The starting design was an antibody Fv modelled against a periplasmic or secreted lipoprotein from Brachyspira, possibly a single domain of it.

Target sequence: MKATYIITLLKKDGWFQVAQKGSHKQFKHNTKKGRVTVPYHSNIDLSIAVIKSIEKQAKIKILNK

Starting design: VH: QVQLVQSGAEVKKPGASVKVSCKASGYTFTNSVTNWMRQAPGQGLEWMGWISHSSGRPTYADKFQGRVTFTLDTSISTAYMELSRLRSDDTAVYYCAREPIRNIGSFEVKWGQGTLVTVSS VL: DVVMTQSPLSLPVTLGQPASISCRSSQSLLQNKDNSVLHWYLQKPGQSPQLLIYLASKRAWGVPDRFSGSGSGTDFTLKISRVEAEDVGVYYCMQDFTIHTTFGQGTKLEIK

A model of the two together, with the target as the first chain:
Amino acid sequence: MKATYIITLLKKDGWFQVAQKGSHKQFKHNTKKGRVTVPYHSNIDLSIAVIKSIEKQAKIKILNK
Amino acid sequence: QVQLVQSGAEVKKPGASVKVSCKASGYTFTNSVTNWMRQAPGQGLEWMGWISHSSGRPTYADKFQGRVTFTLDTSISTAYMELSRLRSDDTAVYYCAREPIRNIGSFEVKWGQGTLVTVSS
Amino acid sequence: DVVMTQSPLSLPVTLGQPASISCRSSQSLLQNKDNSVLHWYLQKPGQSPQLLIYLASKRAWGVPDRFSGSGSGTDFTLKISRVEAEDVGVYYCMQDFTIHTTFGQGTKLEIK
């Protein structure tokens, strides 16, 4: 799944970018704790492991079960 | 199924503001967004932005930044769009549409019936 | 913003004949190898838009199988195998891949 679309889903849940560290974008939420880190590479799919990490950090469902 | 009911038609003078409501009836989902679109007479659909139900954080299309405000009242399952400093080219039918947040695109998208806003002197 | 370009903008069709509408995006809408985040709506006269096709090729609930979508990445097509009178209206493609949603200009389908 492309990082661009994962960022669209995060923003729909109300996450917004606060920093970028190299190729990694960092997001915060007004009411959810912590930060979400998204590796950003154009046209490259994120691994399932990375997507699961984002799901855990953001507390949203991205992958089908 | 979710049904979206919008407030009634409005007639406004240039320089005024309008606030359109969009109420979900029957069922409400928390992990969703409300989109706002408009359609001027004889023209195509134009996206104005969306508001996240999870956070209340809006995202506005660049054209409307600074003139539009989206808000929520989750206690009555209602979203609002307020457009200020109205001018005659803001005359349009305004639509709300709710969608769930999804990664696979199973879109159970529902649109409201539309609200005609007429801006005339 | 992603620019969505539809062709044609006006489509007169003889009843019972096929129709085809093209949509092109200014950047790839591909979320993975199988899916592009591109949707088709029909707005019948006097009605709100209704979803026809999602993720380029999947029919929404209740949509007749004479409607089909194809394409991937930047080039997409909506086809109607046999146009019926109830198919009259304006067809829009719409992308939801990026934060800012964008619509095509619309294609007005009429029976000639």
């Amino acid at each position: 799944m492309k990082a661009t679309y994962i960022i669209t889903l995060l923003k729909k849940d109300g996450w917004f970018q606060v920093a970028q560290k190299g190729s990694h974008k960092q997001f915060k939420h007004n009411t959810k704790k912590g930060r979400v880190t998204v590796p950003y590479h154009s046209n490259i799919d994120l691994s399932i492991a990375v997507i699961k990490s984002i799901e855990k950090q953001a507390k949203i469902k991205i992958l089908n079960k | 199924q979710v049904q979206l009911v919008q407030s009634g038609a409005e007639v406004k003078k240039p320089g005024a503001s309008v606030k359109v409501s969009c109420k979900a009836s029957g069922y409400t989902f928390t992990n969703s967004v409300t989109n706002w679109m408009r359609q001027a007479p004889g023209q195509g659909l134009e996206w104005m932005g969306w508001i996240s139900h999870s956070s209340g954080r809006p995202t506005y299309a660049d054209k409307f930044q600074g003139r539009v405000t989206f808000t929520l009242d989750t206690s009555i399952s209602t979203a609002y769009m307020e457009l200020s400093r109205l001018r005659s080219d803001d005359t349009a039918v305004y639509y709300c549409a709710r969608e769930p947040i999804r990664n696979i695109g199973s879109f159970e998208v529902k649109w409201g019936q539309g609200t005609l806003v007429t801006v005339s002197s | 913003d992603v620019v969505m370009t539809q062709s044609p903008l006006s489509l007169p069709v003889t009843l019972g004949q096929p129709a085809s509408i093209s949509c092109r995006s200014s950047q790839s809408l591909l979320q993975n190898k199988d899916n592009s985040v591109l949707h088709w709506y029909l707005q019948k006269p006097g009605q709100s838009p209704q979803l026809l096709i999602y993720l380029a090729s999947k029919r929404a609930w209740g949509v007749p199988d004479r409607f089909s979508g194809s394409g991937s990445g930047t080039d997409f097509t909506l086809k109607i195998s046999r146009v019926e009178a109830e198919d009259v209206g304006v067809y829009y493609c719409m992308q939801d891949f990026t934060i800012h949603t964008t619509f095509g200009q619309g294609t007005k389908l009429e029976i000639k």

All structures were computed, and all binding effects were predicted from those modelled interfaces, not measured. Numbering ran sequentially along each chain, not by an antibody scheme.

The Fv sat on the target helix carrying T4, Y5, T8, K11, K12 and D13. Target K12 formed salt bridges with VH E99 and VL D96, while VH V33, W50 and I101 lay against it. VH S52 and S54 hydrogen-bonded to the backbone at the end of the helix. VL Q31, V37 and F97 gathered around target Y5, and CDR-H3 reached target I62 and N64.

Step 1 was VH V33W, which the calculations indicated strongly disfavored complex formation. Valine had rested against target K12, and the variant could not be placed reliably. The indole was probably too large for the space beside that lysine.

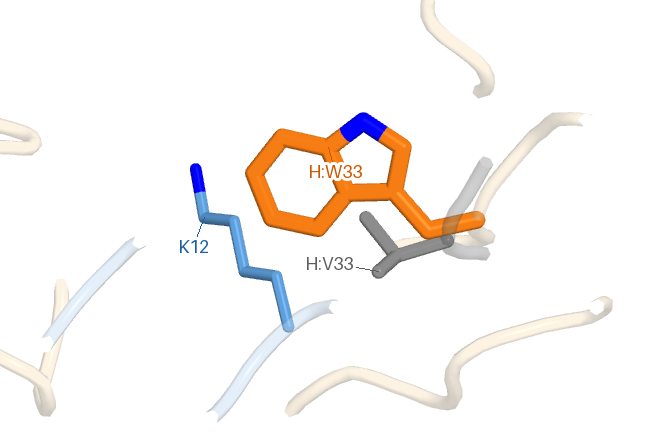
VH V33W beside target K12, with the old side chain gray, the new one orange and the target residue blue. These views use one predicted model apiece and draw its polar contacts as dashes; the description keeps to bonds found in a majority of the models.

With VH S52T + VL I99T, step 2 was expected to bind about as avidly as the working design. VH T52 kept the hydrogen bond to the target K12 backbone and packed against K12 and G14, but lost the bond to the D13 backbone. VL T99 reproduced the contacts of isoleucine with target T8 and K11. Neither change was kept.

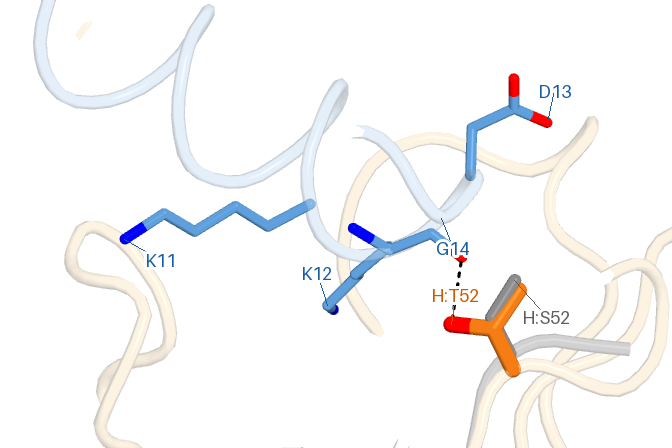
VH S52T with target K11, K12, D13 and G14.

Under VH P100L, in step 3, the interaction was predicted to be heavily disfavored. Proline had made no consistent target contact and the variant had no dependable pose, so contacts did not explain the loss. The rigid ring may have held CDR-H3 in shape.

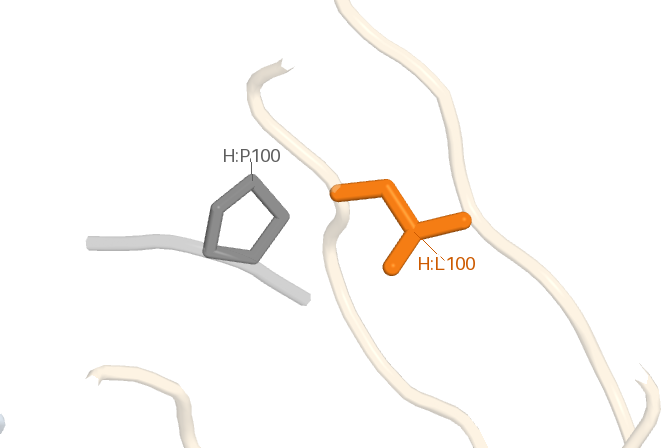
VH P100L, with no target residue near enough to draw.

When step 4 introduced VH G105D, predicted binding improved. Glycine had lacked a stable contact, and aspartate only grazed target N64. Nearby, VH N103 exchanged its packing on target M1 and its hydrogen bond to the I62 backbone for contact with N64. VH I104 picked up target M1, and VH S55 replaced VH R57 against target G14. The benefit may have come from this resettling. The variant became the working design.

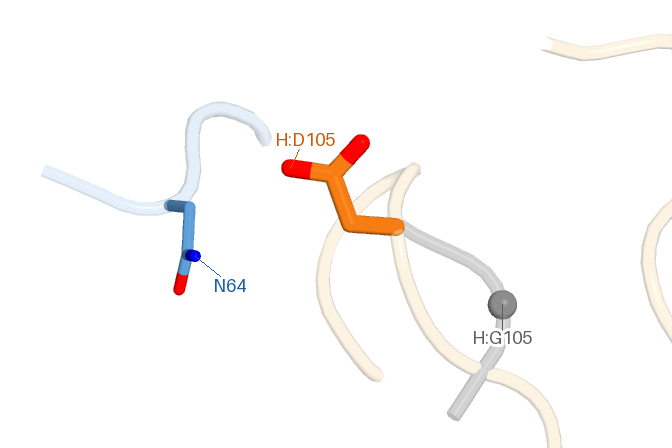
VH G105D with target N64.

The step 5 variant, VH E99D + VL T98H, engaged the target far less strongly in the model than the working design did. VH D99 still formed a salt bridge with target K12, and VL H98 brushed target T4 and T8 as threonine had. The losses lay elsewhere: VH S54 stopped packing against target D13 and bonding to H29, and VH N103 left target I62. The shorter acid might have shifted the fit, but neither change was tested alone.

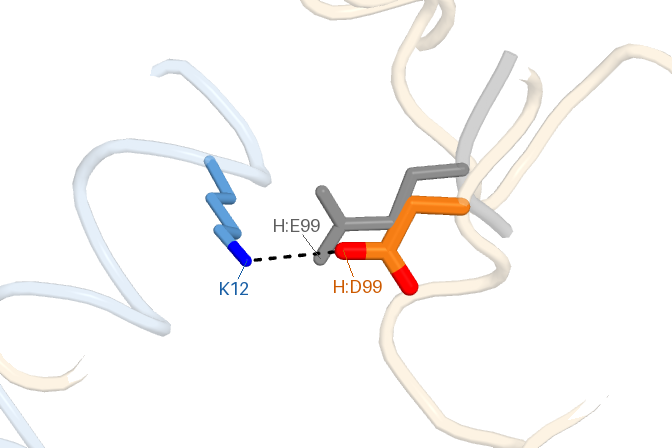
VH E99D with target K12.

Following VH N103E in step 6, computed affinity decreased. Asparagine had lain against target I62 and N64 and hydrogen-bonded to N64, whereas glutamate held no lasting contact. A carboxylate cannot donate a hydrogen bond, which may have mattered along this target loop.

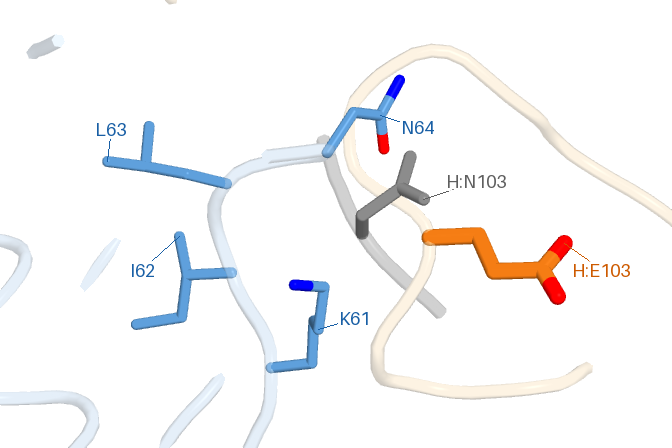
VH N103E with target K61, I62, L63 and N64.

For VL F97S, step 7, the calculations indicated much less favorable complex formation. Phenylalanine had covered target K2, T4 and Y5 while its backbone bonded to target T8. The serine variant found no reliable binding position, presumably because a small hydroxyl side chain could not replace that broad aromatic surface.

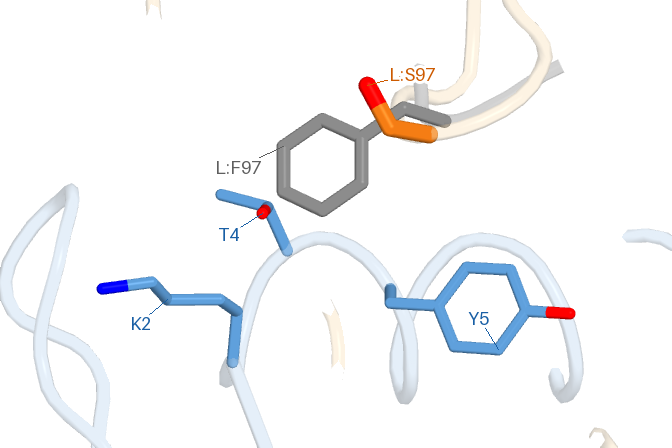
VL F97S with target K2, T4 and Y5.

The binder with VL Q31M, step 8, was expected to bind about as avidly as the working design. Both residues made a backbone-to-backbone hydrogen bond with target K2 and leaned on target Y5, and neither contact appeared to need the side-chain amide. Glutamine stayed.

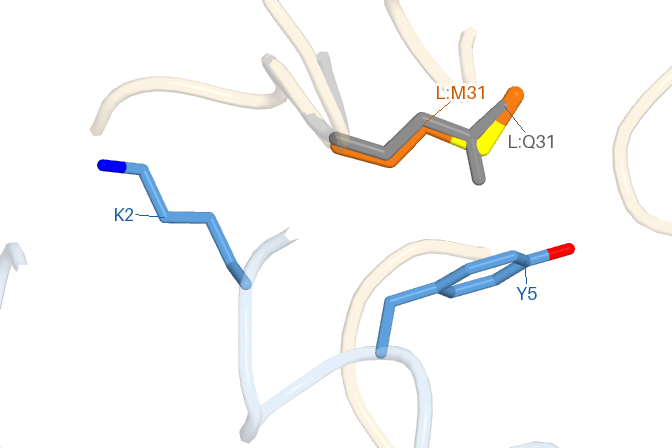
VL Q31M with target K2 and Y5.

Under VH S55Y, step 9, the modelled interaction was strongly disfavored. Serine had fitted against target G14, and the tyrosine variant gave no trustworthy pose. Packing against glycine brings a side chain close to the target backbone, which probably left too little room for a ring.

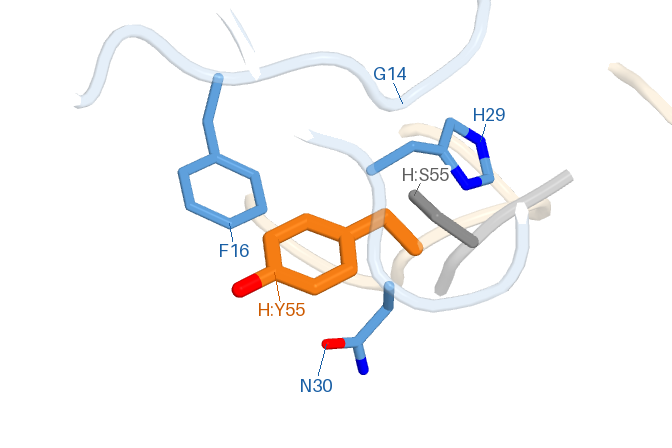
VH S55Y with target G14, F16, H29 and N30.

When VL T98G was introduced in step 10, predicted binding weakened. Threonine had lightly touched target T4 and T8. Glycine grazed only T8, and neighboring VL I99 stopped packing against that residue. Glycine may have loosened CDR-L3 where it met the helix.

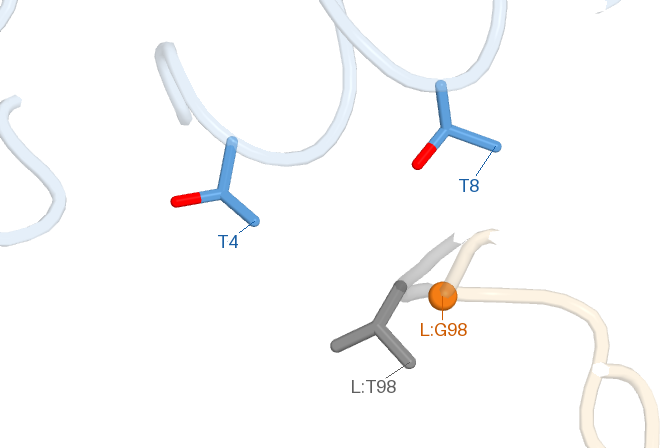
VL T98G with target T4 and T8.

The VH S52W + VL Q31F variant of step 11 was predicted to engage the target far less strongly. VH S52 had bonded to the backbone of target K12 and G14, and VL Q31 had met target K2 and Y5. No credible pose emerged with the two aromatics. Crowding at the helix end was plausible, although the two effects could not be separated.

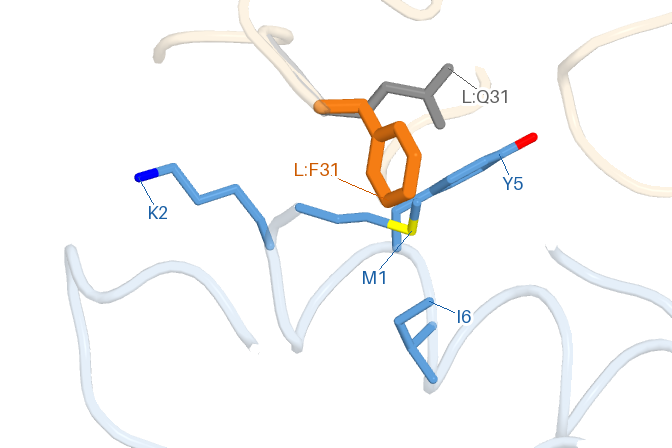
VL Q31F with target M1, K2, Y5 and I6.

Following VH N31R + VH D105G in step 12, computed affinity fell sharply. The old residues had only brushed target D13 and N64, respectively, and the variant could not be positioned with confidence. The pair undid step 4 and added positive charge facing a lysine-rich target, and either could have contributed.

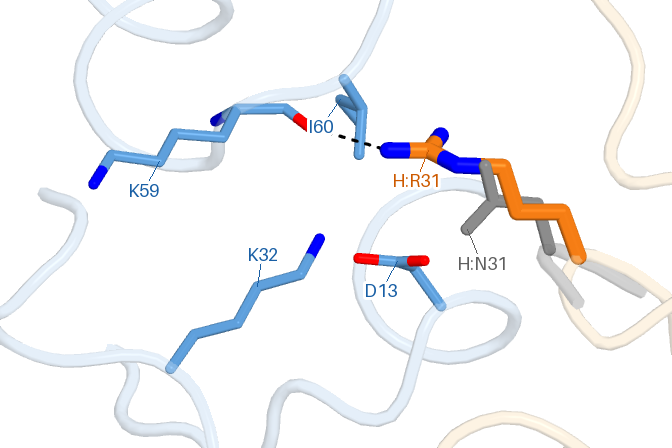
VH N31R with target D13, K32, K59 and I60.

Step 13 was VH W50Y + VH N103R, which the calculations indicated favored complex formation. Tryptophan had packed against target K11 and K12. Tyrosine kept the K12 contact and added a hydrogen bond to the K11 backbone, a role suited to its hydroxyl. VH R103 stayed against target N64, but lost asparagine's hydrogen bond there and its I62 contact, and sat near the like charge of target K61. VH S52 gained a bond to the target D13 backbone, and the VH S54 backbone gained one to target T31. Neither change could be credited alone, and both entered the working design.

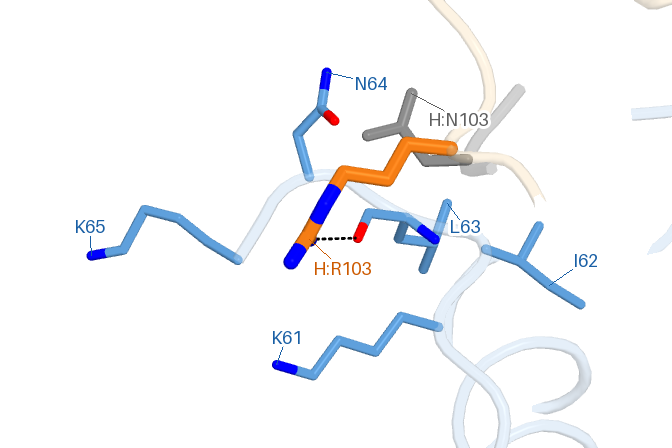
VH N103R with target K61, I62, L63, N64 and K65.

With VL I99D, step 14 was expected to bind far more avidly than the working design. Isoleucine had by then contacted only target K11. Aspartate kept that contact and restored the packing and backbone hydrogen bond to target T8, while VH S54, S55 and R103 gained packing against target D13, G14 and I62, respectively. Negative charge beside target K11 plausibly helped, though no salt bridge appeared. The change was carried forward.

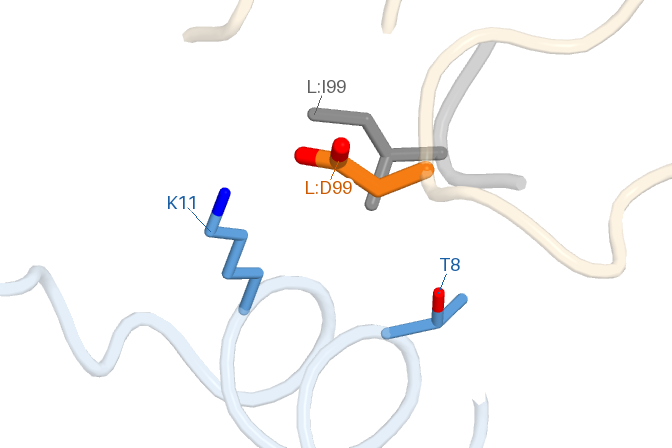
VL I99D with target T8 and K11.

Under VH R57I, step 15, the interaction was predicted to be disfavored. Arginine had lain against target F16, whereas isoleucine merely grazed target N30, probably lacking the reach to meet the ring. VH R102 also lost target L9, and VH R103 lost its bonds to the backbone of target L63 and N64.

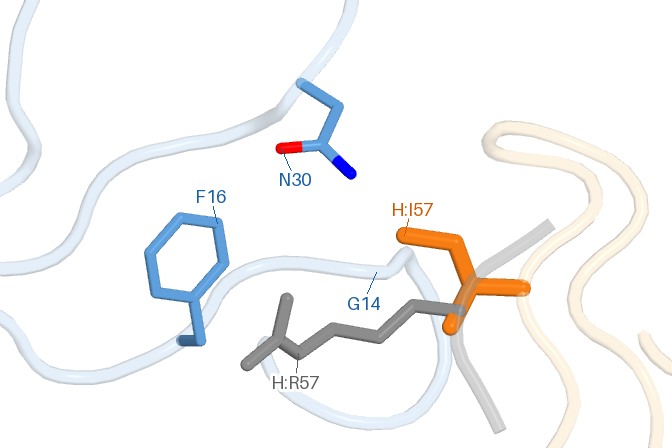
VH R57I with target G14, F16 and N30.

When step 16 introduced VH S52H, predicted binding weakened greatly. Histidine retained serine's bonds to the backbone of target K12, D13 and G14 and added packing there, and VL D99 gained a salt bridge with target K11. However, VH S54 lost its hydrogen bonds and packing with target D13. The larger ring seemed to make its contacts at that neighbor's expense.

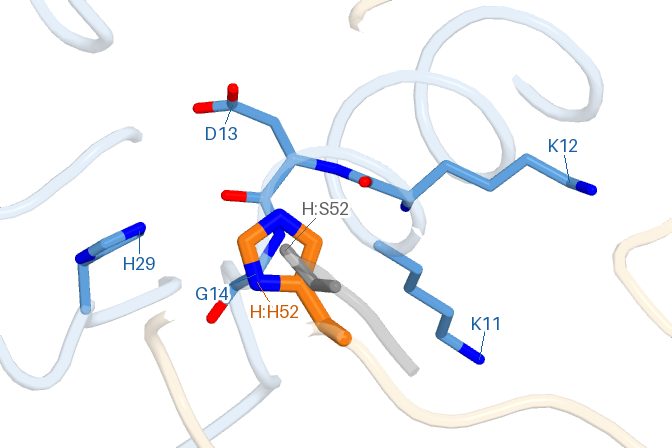
VH S52H with target K11, K12, D13, G14 and H29.

The highest-ranked variant was that of step 14, carrying VH W50Y + VH N103R + VH G105D + VL I99D. It had a confidently modelled interface and was predicted to bind far better than the start.

Final design: VH: QVQLVQSGAEVKKPGASVKVSCKASGYTFTNSVTNWMRQAPGQGLEWMGYISHSSGRPTYADKFQGRVTFTLDTSISTAYMELSRLRSDDTAVYYCAREPIRRIDSFEVKWGQGTLVTVSS VL: DVVMTQSPLSLPVTLGQPASISCRSSQSLLQNKDNSVLHWYLQKPGQSPQLLIYLASKRAWGVPDRFSGSGSGTDFTLKISRVEAEDVGVYYCMQDFTDHTTFGQGTKLEIK

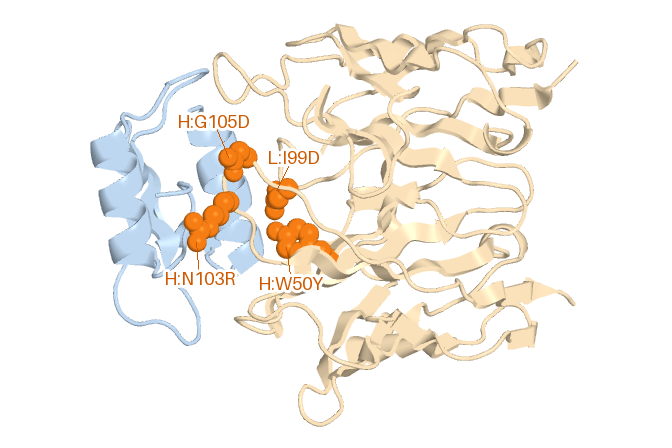
The whole final complex, with the target pale blue, the binder pale orange and the side chains that differ from the start as orange spheres.

Overall, the predictions favored a binder that enclosed target K12 with the acids VH E99 and VL D96, a compact VH V33 and an aromatic at VH 50. They favored small residues at VH 52 and 55 around the helix end, leaving VH S54 free to bond to target D13. Along the helix, they preferred the ring of VL F97 against target Y5 and aspartate at VL 99 beside target K11. At the edges, they favored VH R57 on target F16, VH D105 near target N64, and VH R103 along the same loop, the last tested only together with VH Y50. They argued against bulky rings at VH 33, 52 and 55, glutamate at VH 103, serine at VL 97 and glycine at VL 98, and against trading VH P100 for leucine, even though that proline made no regular contact with the target.